# Nanobody binding to a Helotiales Cx9C protein

Target, mitochondrial Cx9C motif-containing protein 4 from Helotiales: MLKRQRIQACLGKNSYQESKCQAQIDALYECCNSFYARNGDEAKSVCCPQASLLRLKMKQRAEESSKR

Starting nanobody (VHH): QVQLVESGGGLVQAGGSLRLSCAASGNTSGISAMGWYRQTPGSQRELVATIDRAGGIFAGNTNYVDSVKGRFTISGDNAKNTVYLQMSSLKPEDTAVYYCNLAYDPNGLFTIKHYWGQGTQVTVSS

The predicted pose of the binder on its target:
């Protein structure tokens, strides 16, 4: 919950430009990834995207960071 | 997929008021926020106001550019998926094309896609 609120606050201040809020977004991704690691991918959380979409997006961000 | 329909612009004398409306339709479940931007010829589009959508309703935080604080109010009608910009104490420098914006995040990943209205002219005469 708090990580989603931090993302919304950051987006509101930055004209909903996600690129300016990457740190807050990545913190949510790590929290949700840890949730699924502990509880299995079939576990449900209202704060987290689907595990498969989350992992794909995290892989994409890691690859983008390596190229930069 | 979402569509935006803007209305409410026009010509008004300084000190006057206008209300802009922006109705969203289509798959509205992914709306993260809506807002208004404005642009004058030769300048970049400037944020005017946003309202967050939290828990499926327009009840989250609002944000305003400093130059409109205290004069403009953004609000939402959840039943109609419509946001309004109430503009009061209008000044000639508020003259611009006003664009509705929808910040869309259907997957909860905060990969924001922006949808824009067609723009509506607001002209404030002195």
């Amino acid at each position: 919950m708090l990580k989603r609120q931090r993302i919304q606050a950051c987006l509101g201040k930055n004209s909903y430009q996600e690129s300016k809020c990457q740190a807050q977004i990545d913190a949510l991704y790590e929290c949700c990834n840890s949730f699924y690691a502990r509880n299995g991918d079939e576990a449900k959380s209202v704060c987290c995207p689907q595990a498969s979409l989350l992992r794909l997006k995290m892989k994409q961000r890691a690859e983008e960071s390596s190229k930069r | 997929q979402v569509q935006l329909v803007e209305s409410g612009g026009g010509l008004v004398q300084a000190g006057g008021s206008l209300r802009l409306s922006c109705a969203a339709s289509g798959n509205t479940s992914g709306i993260s926020a809506m807002g208004w931007y404005r642009q004058t010829p030769g300048s970049q589009r400037e944020l005017v106001a946003t309202i967050d959508r939290a828990g499926g309703i327009f009840a989250g935080n609002t944000n305003y550019v400093d130059s409109v604080k205290g004069r403009f109010t953004i609000s939402g009608d959840n039943a109609k998926n419509t946001v309004y910009l109430q503009m009061s104490s209008l000044k000639p420098e508020d003259t611009a094309v006003y664009y509705c914006n929808l910040a869309y995040d259907p997957n909860g990943l905060f990969t924001i896609k922006h949808y824009w209205g067609q723009g509506t002219q607001v002209t404030v005469s002195s």

Numbering runs sequentially along each chain and follows no antibody scheme. The site on the target comprises helical residues R4, I7, Q8, L11, G12, K13, E18, I25, L28, Y29, L53, L54 and K57, and loop residues S15, Y16 and P49. In the starting complex, the binder's CDR3 lays F110 and L109 on neighbouring, largely nonpolar patches, while residues from all three CDRs surround target Y16.

Structures and outcomes alike are computed, with each change judged from a predicted interface and nothing measured. Each design is made from and compared with the parent sequence, meaning the best one so far.

## CDR1 and CDR2 around target Y16

The first design makes D52→S in CDR2, where the aspartate hydrogen-bonds to target Y16. The substitution is predicted to be harmless but brings no gain, so it is not kept. Serine only grazes target Q8 and Y16, binder T50 comes to rest against Y16, and binder I112 loses its backbone hydrogen bond to target E18. The aspartate's bond seems dispensable, perhaps because the new packing compensates.

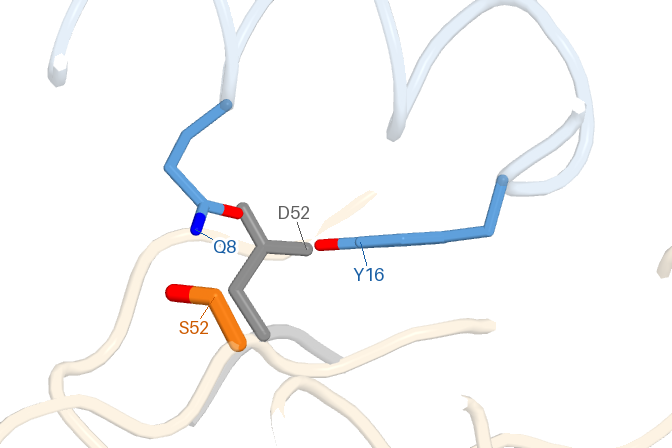
D52→S beside target Q8 and Y16, with the old side chain in gray, the new one in orange and target residues in blue. Here and below, any dashes link polar atoms that lie close in one sampled model; the description keeps to bonds found in a majority of the models.

A33→I in CDR1 comes with T50→R in CDR2. A33 lies against target Y16, whereas T50 has no consistent partner. This design underperforms the parent sequence in silico. It cannot be placed reliably on the target, so its contacts are unknown. Both replacements are bulkier, and either might crowd the space around the tyrosine.

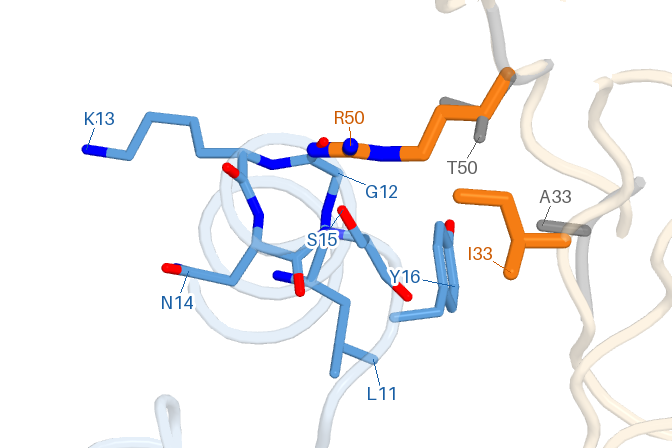
A33→I and T50→R laid onto the parent's pose, near target residues L11 through Y16.

## The CDR3 loop and its neighbours

The next design pairs T50→Y with L109→I. T50 makes no steady contact, but L109 in CDR3 nestles among target Y29, P49, L53, L54 and K57, and its backbone hydrogen-bonds to Y29. Predicted affinity is lower. The modelled arrangement is too uncertain to read, and this pair alone cannot show which substitution is responsible.

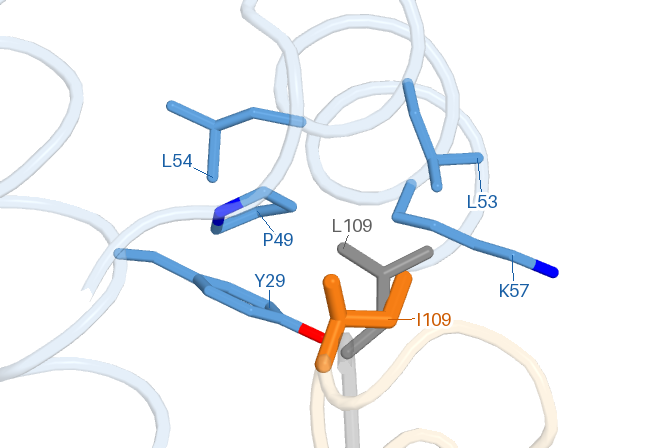
L109→I with target Y29, P49, L53, L54 and K57.

L109→I is then made by itself, altering only the leucine on the target's Y29 patch. It is predicted to diminish binding. No dependable structure emerges, but the substitution is evidently unfavourable without T50→Y. Isoleucine matches leucine in size and hydrophobicity while branching closer to the backbone, which suggests that the patch is sensitive to shape.

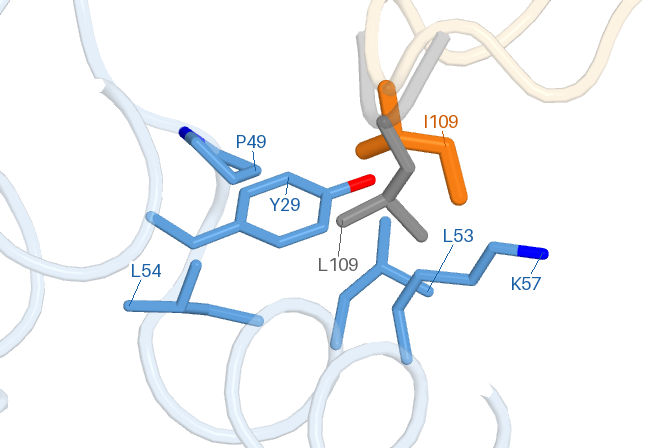
L109→I amid target Y29, P49, L53, L54 and K57.

Further along CDR3, T111→N replaces a threonine that leans on target K57. The change is predicted to be harmful, and the asparagine's contacts cannot be established. Asparagine lacks threonine's methyl group and has different backbone preferences, but whether either matters here is unresolved.

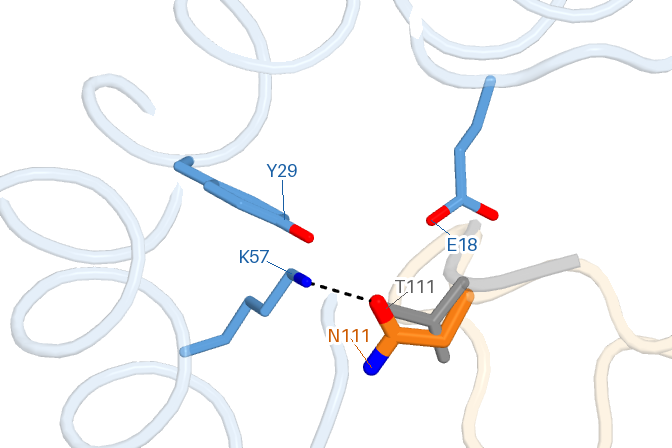
T111→N near target E18, Y29 and K57.

S32→T in CDR1 is combined with I112→H in CDR3. S32 brushes target Q8 and Y16, while I112 packs against Y16 and bonds to target E18 through its backbone. The design underperforms in silico and has no well-defined placement. A polar ring may be a poor substitute for isoleucine's hydrocarbon, although the threonine could also contribute.

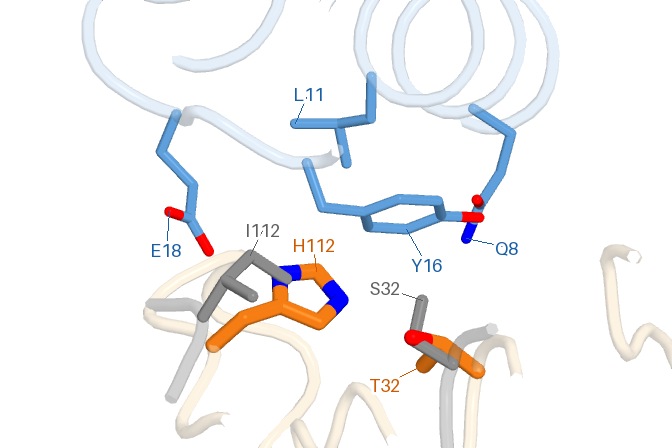
I112→H and S32→T with target Q8, L11, Y16 and E18.

I112→F and H114→T change two CDR3 residues that both rest on target Y16, with H114 also hydrogen-bonding to its backbone. Together they are predicted to diminish binding. The resulting geometry is uncertain. Phenylalanine may be too rigid for the space, or threonine too short to reach the backbone that histidine holds.

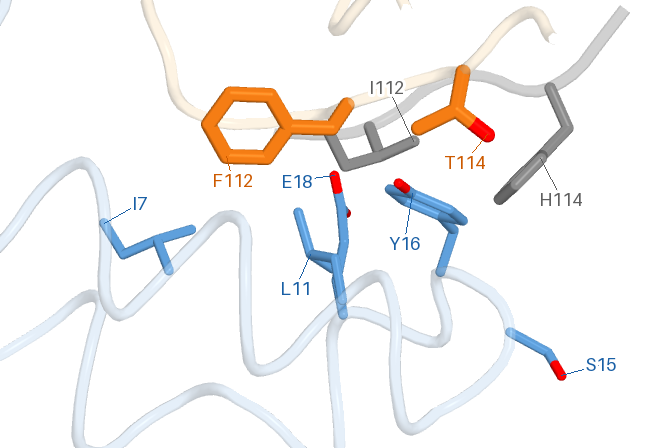
I112→F and H114→T with target I7, L11, S15, Y16 and E18.

Another design joins S32→I to T111→K, replacing the serine that skims target Q8 and Y16 and the threonine against target K57. Predicted affinity is essentially unchanged, and the parent sequence stays. Binder I32 and T50 now pack against Y16, K111 makes only glancing contact with target E18 and K57, and the backbone bond from binder I112 to E18 disappears. Gains around Y16 may offset losses in CDR3. Close packing on K57 is not essential here, so its loss would not by itself explain the T111→N result.

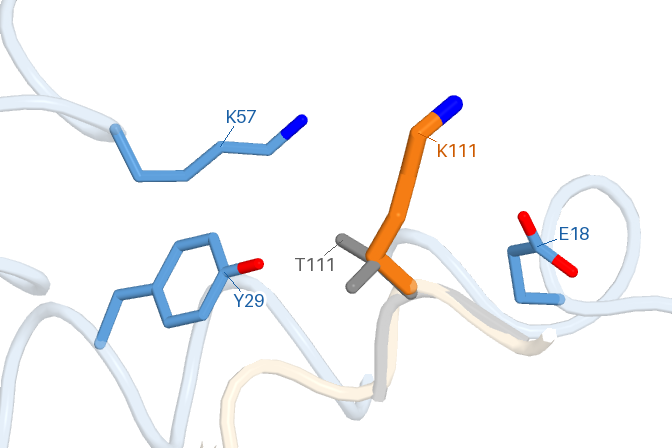
T111→K near target E18, Y29 and K57.

S32→R and L109→S alter the same lightly engaged serine and the leucine on the target's Y29 patch. The pair is predicted to be harmful, and no trustworthy contacts can be assigned. A small polar serine would probably leave the nonpolar patch poorly covered, though the arginine's share is unknown.

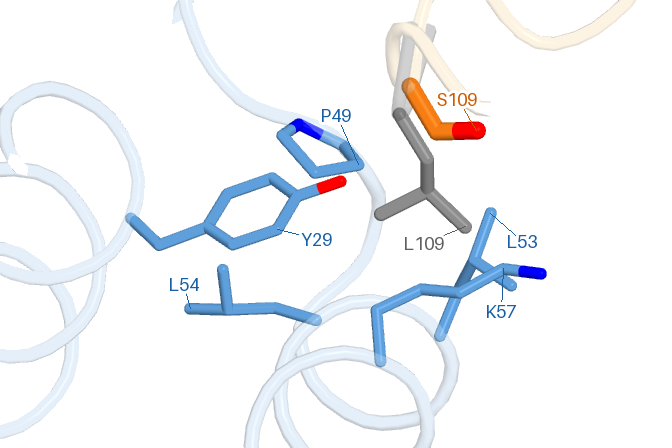
L109→S facing target Y29, P49, L53, L54 and K57.

## The target's helical patches and Y16 loop

A33→G removes the methyl group that touches target Y16, while F110→Y adds a hydroxyl to the CDR3 ring lying among target R4, I7, L11, I25 and L28. This design outperforms in silico and becomes the parent sequence. Y110 keeps the ring's packing partners and adds a hydrogen bond to R4, while G33 scarcely reaches Y16. Elsewhere, binder S32 bonds to target Q8, and Y16 gains packing from binder T50 and a bond from the backbone of binder I51. The bonds from binder Y37 to target S15 and from binder I112 to target E18 are lost.

Tyrosine plausibly suits a nonpolar patch with an arginine at its edge, and glycine may let Y16 settle closer to CDR2. Neither substitution is tested alone, so the credit belongs to the pair.

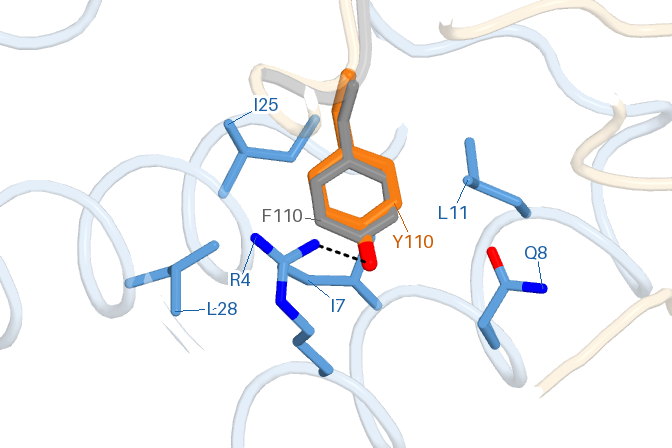
F110→Y among target R4, I7, Q8, L11, I25 and L28.

On this parent, T50→V and H114→Q change two residues that pack against target Y16, including the histidine bonded to its backbone. Predicted affinity is far lower, and the binder's position is left in doubt. Glutamine can form hydrogen bonds but may not reproduce the fit of a flat ring. Losing the threonine's hydroxyl could matter too.

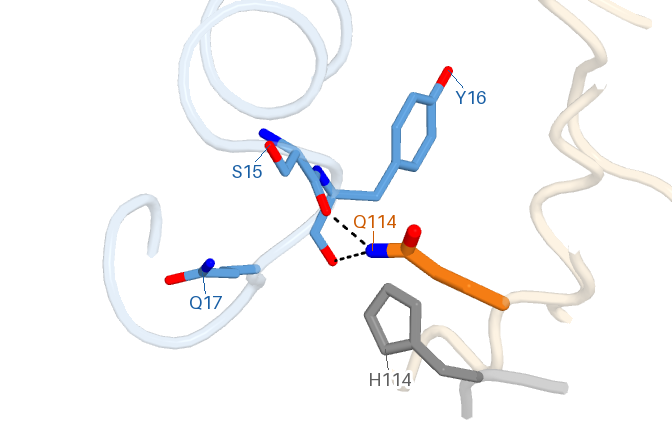
H114→Q beside target S15, Y16 and Q17.

D52→N neutralises the aspartate bonded to target Y16, and L109→F enlarges the leucine, which in this parent touches target P49, L53, L54 and K57 and retains its backbone bond to Y29. The design underperforms in silico, with no reliable view of its interface. Since position 52 accepted serine earlier, a poorly fitting ring at 109 is the likelier cause, though this is not isolated.

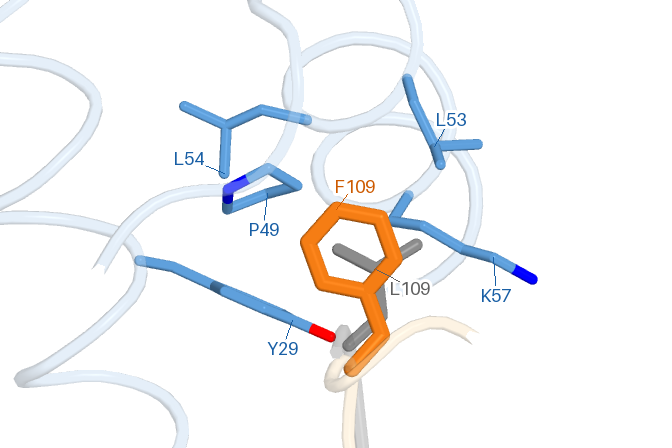
L109→F with target Y29, P49, L53, L54 and K57.

S32→D comes with H114→V. S32 now bonds to target Q8 through both side chain and backbone, and H114 holds target Y16. These substitutions are predicted to diminish binding sharply. The new contacts are undetermined, but valine cannot make histidine's side-chain hydrogen bond, and aspartate may be costly to bury near target L11 and Y16.

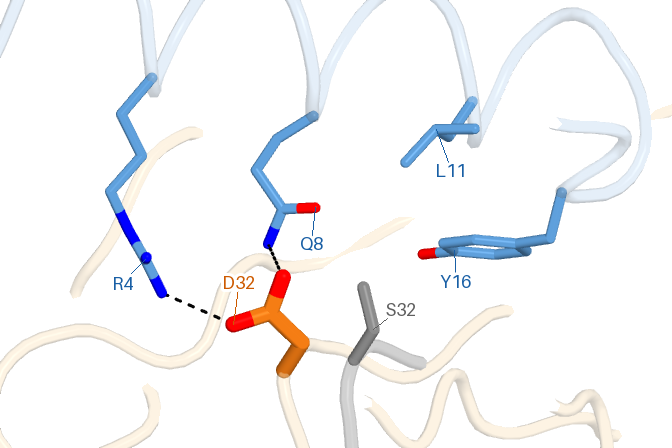
S32→D near target R4, Q8, L11 and Y16.

L109→Y alone replaces the leucine lying against target P49, L53, L54 and K57. It is predicted to be very harmful, and the complex cannot be modelled with confidence. A long, rigid side chain with a polar tip probably fits this patch poorly, even though tyrosine is accommodated at neighbouring binder position 110.

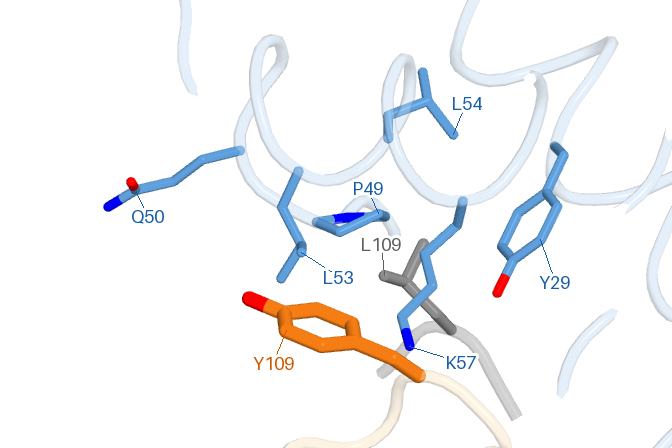
L109→Y with target Y29, P49, Q50, L53, L54 and K57.

## Around target Q8, L11 and Y29

A54→I in CDR2 is paired with I112→M in CDR3. A54 has no regular contact, and I112 now rests against target E18. The pair is predicted to boost binding, and both substitutions enter the parent sequence. I54 packs against target Q8, and M112 reaches target L11 as well as E18. Binder L109 regains its packing on target Y29, while binder S32 loses its side-chain bond to Q8, and binder Y37 and N107 no longer pack against target S15 and L53, respectively. Added nonpolar contact from the larger isoleucine, the flexible methionine or both may outweigh these losses.

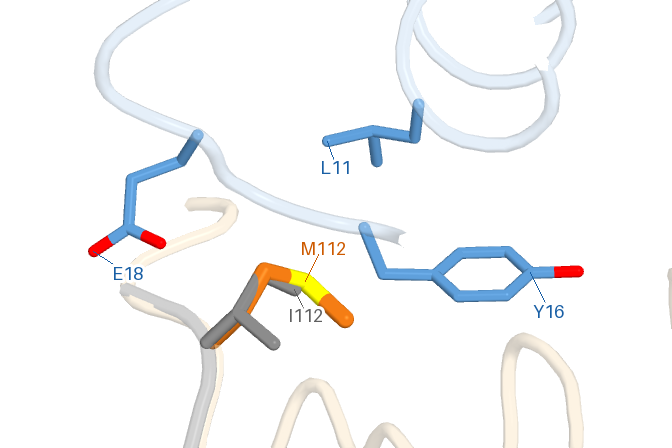
I112→M beside target L11, Y16 and E18.

S32→L changes a CDR1 residue whose remaining bond to target Q8 comes from its backbone. Predicted affinity is higher, so L32 is carried forward. The backbone bond persists, no new packing appears, and binder T111 loses its packing against target K57. These contacts do not explain the gain.

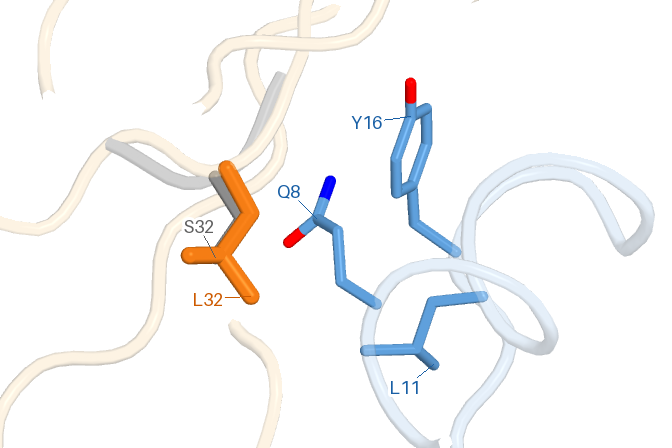
S32→L near target Q8, L11 and Y16.

L32→W puts a larger, aromatic side chain at the same position, where the leucine's backbone bonds to target Q8. The design underperforms its parent in silico. W32 packs against target R4, I7, Q8, L11 and Y16 but lacks the backbone bond. CDR3 contacts shift as well: Y110 bonds to the backbone of target C47 and touches P49, and M112 meets Y16. Meanwhile, binder G108 loses its backbone bond to R4, and L109 stops packing against target Y29 and L54. Tryptophan appears to win its contacts by disturbing more useful ones.

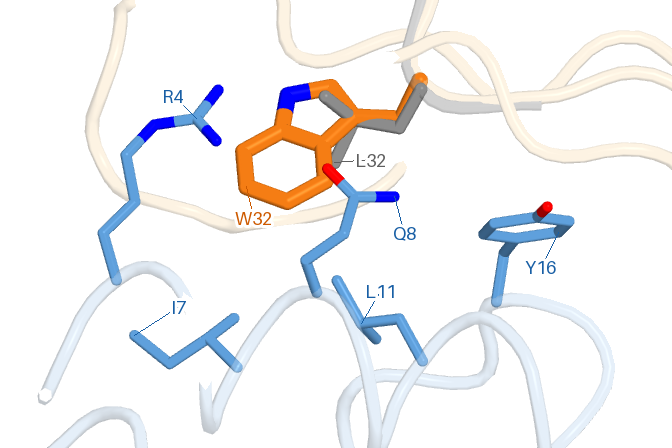
L32→W among target R4, I7, Q8, L11 and Y16.

A103→S is combined with L109→Y, both in CDR3. A103 touches target Y16, and L109 covers target Y29, P49, L53, L54 and K57. Predicted affinity is much lower. S103 still meets Y16, and Y109 keeps the backbone bond to Y29 and most of the packing, but it loses L54, while binder M112 loses target L11. The tyrosine is the likely cause, given its large effect alone in an earlier parent, although a cost from the serine cannot be excluded.

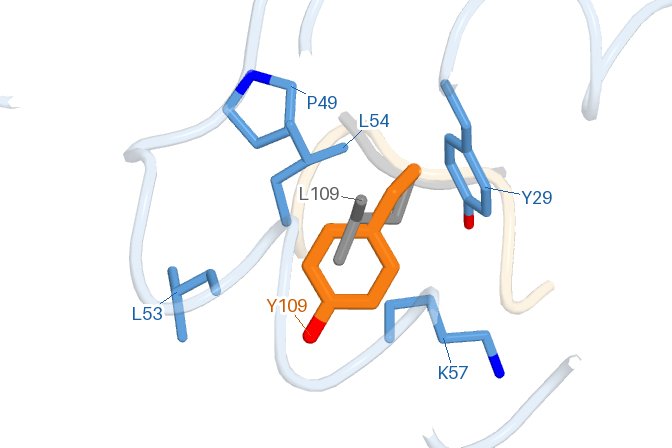
L109→Y facing target Y29, P49, L53, L54 and K57.

## The whole interface

The best design overall carries S32→L, A33→G, A54→I, F110→Y and I112→M. It far outperforms the starting nanobody in silico, although confidence in its predicted interface is only moderate.

Its sequence: QVQLVESGGGLVQAGGSLRLSCAASGNTSGILGMGWYRQTPGSQRELVATIDRIGGIFAGNTNYVDSVKGRFTISGDNAKNTVYLQMSSLKPEDTAVYYCNLAYDPNGLYTMKHYWGQGTQVTVSS

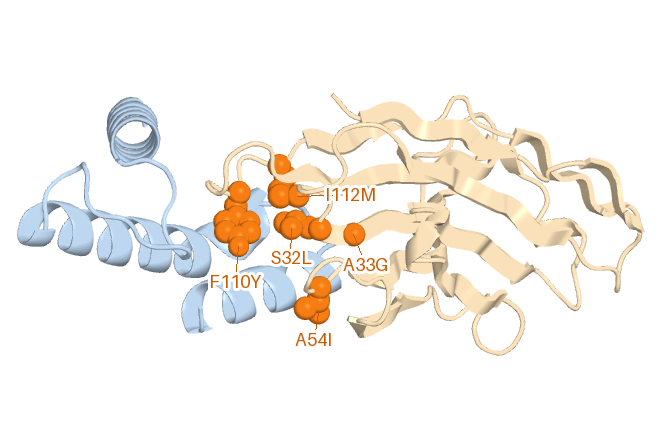
The final complex, with the target in pale blue, the binder in pale orange and side chains that differ from the start as orange spheres.

The predictions favour a CDR3 that covers both nonpolar patches of the target. At binder position 109 they prefer leucine, set against target Y29, P49, L53, L54 and K57. Isoleucine and tyrosine each underperform alone, as do paired changes containing serine or phenylalanine. Position 110 suits an aromatic ring on target I7, L11, I25 and L28, with tyrosine adding a bond to R4. Threonine at 111, which hydrogen-bonds to target K57 in the final model, is preferred to asparagine, and a flexible methionine at 112 reaches L11.

Target Y16 is the other centre of the modelled interface, held by binder T50, the I51 backbone, D52, A103 and H114. Serine is tolerated at 52, but every design replacing T50 or H114 underperforms, always alongside another substitution. Nearby, the predictions favour a small residue at 33, with leucine at 32 and isoleucine at 54 next to target Q8. Of the retained substitutions, only S32→L is shown to help on its own in silico.

The changes to avoid, on these predictions, are reshaping L109, giving up the histidine at 114, crowding positions 33 and 50, and placing a residue as large as tryptophan at 32, where extra contacts come with lower predicted affinity.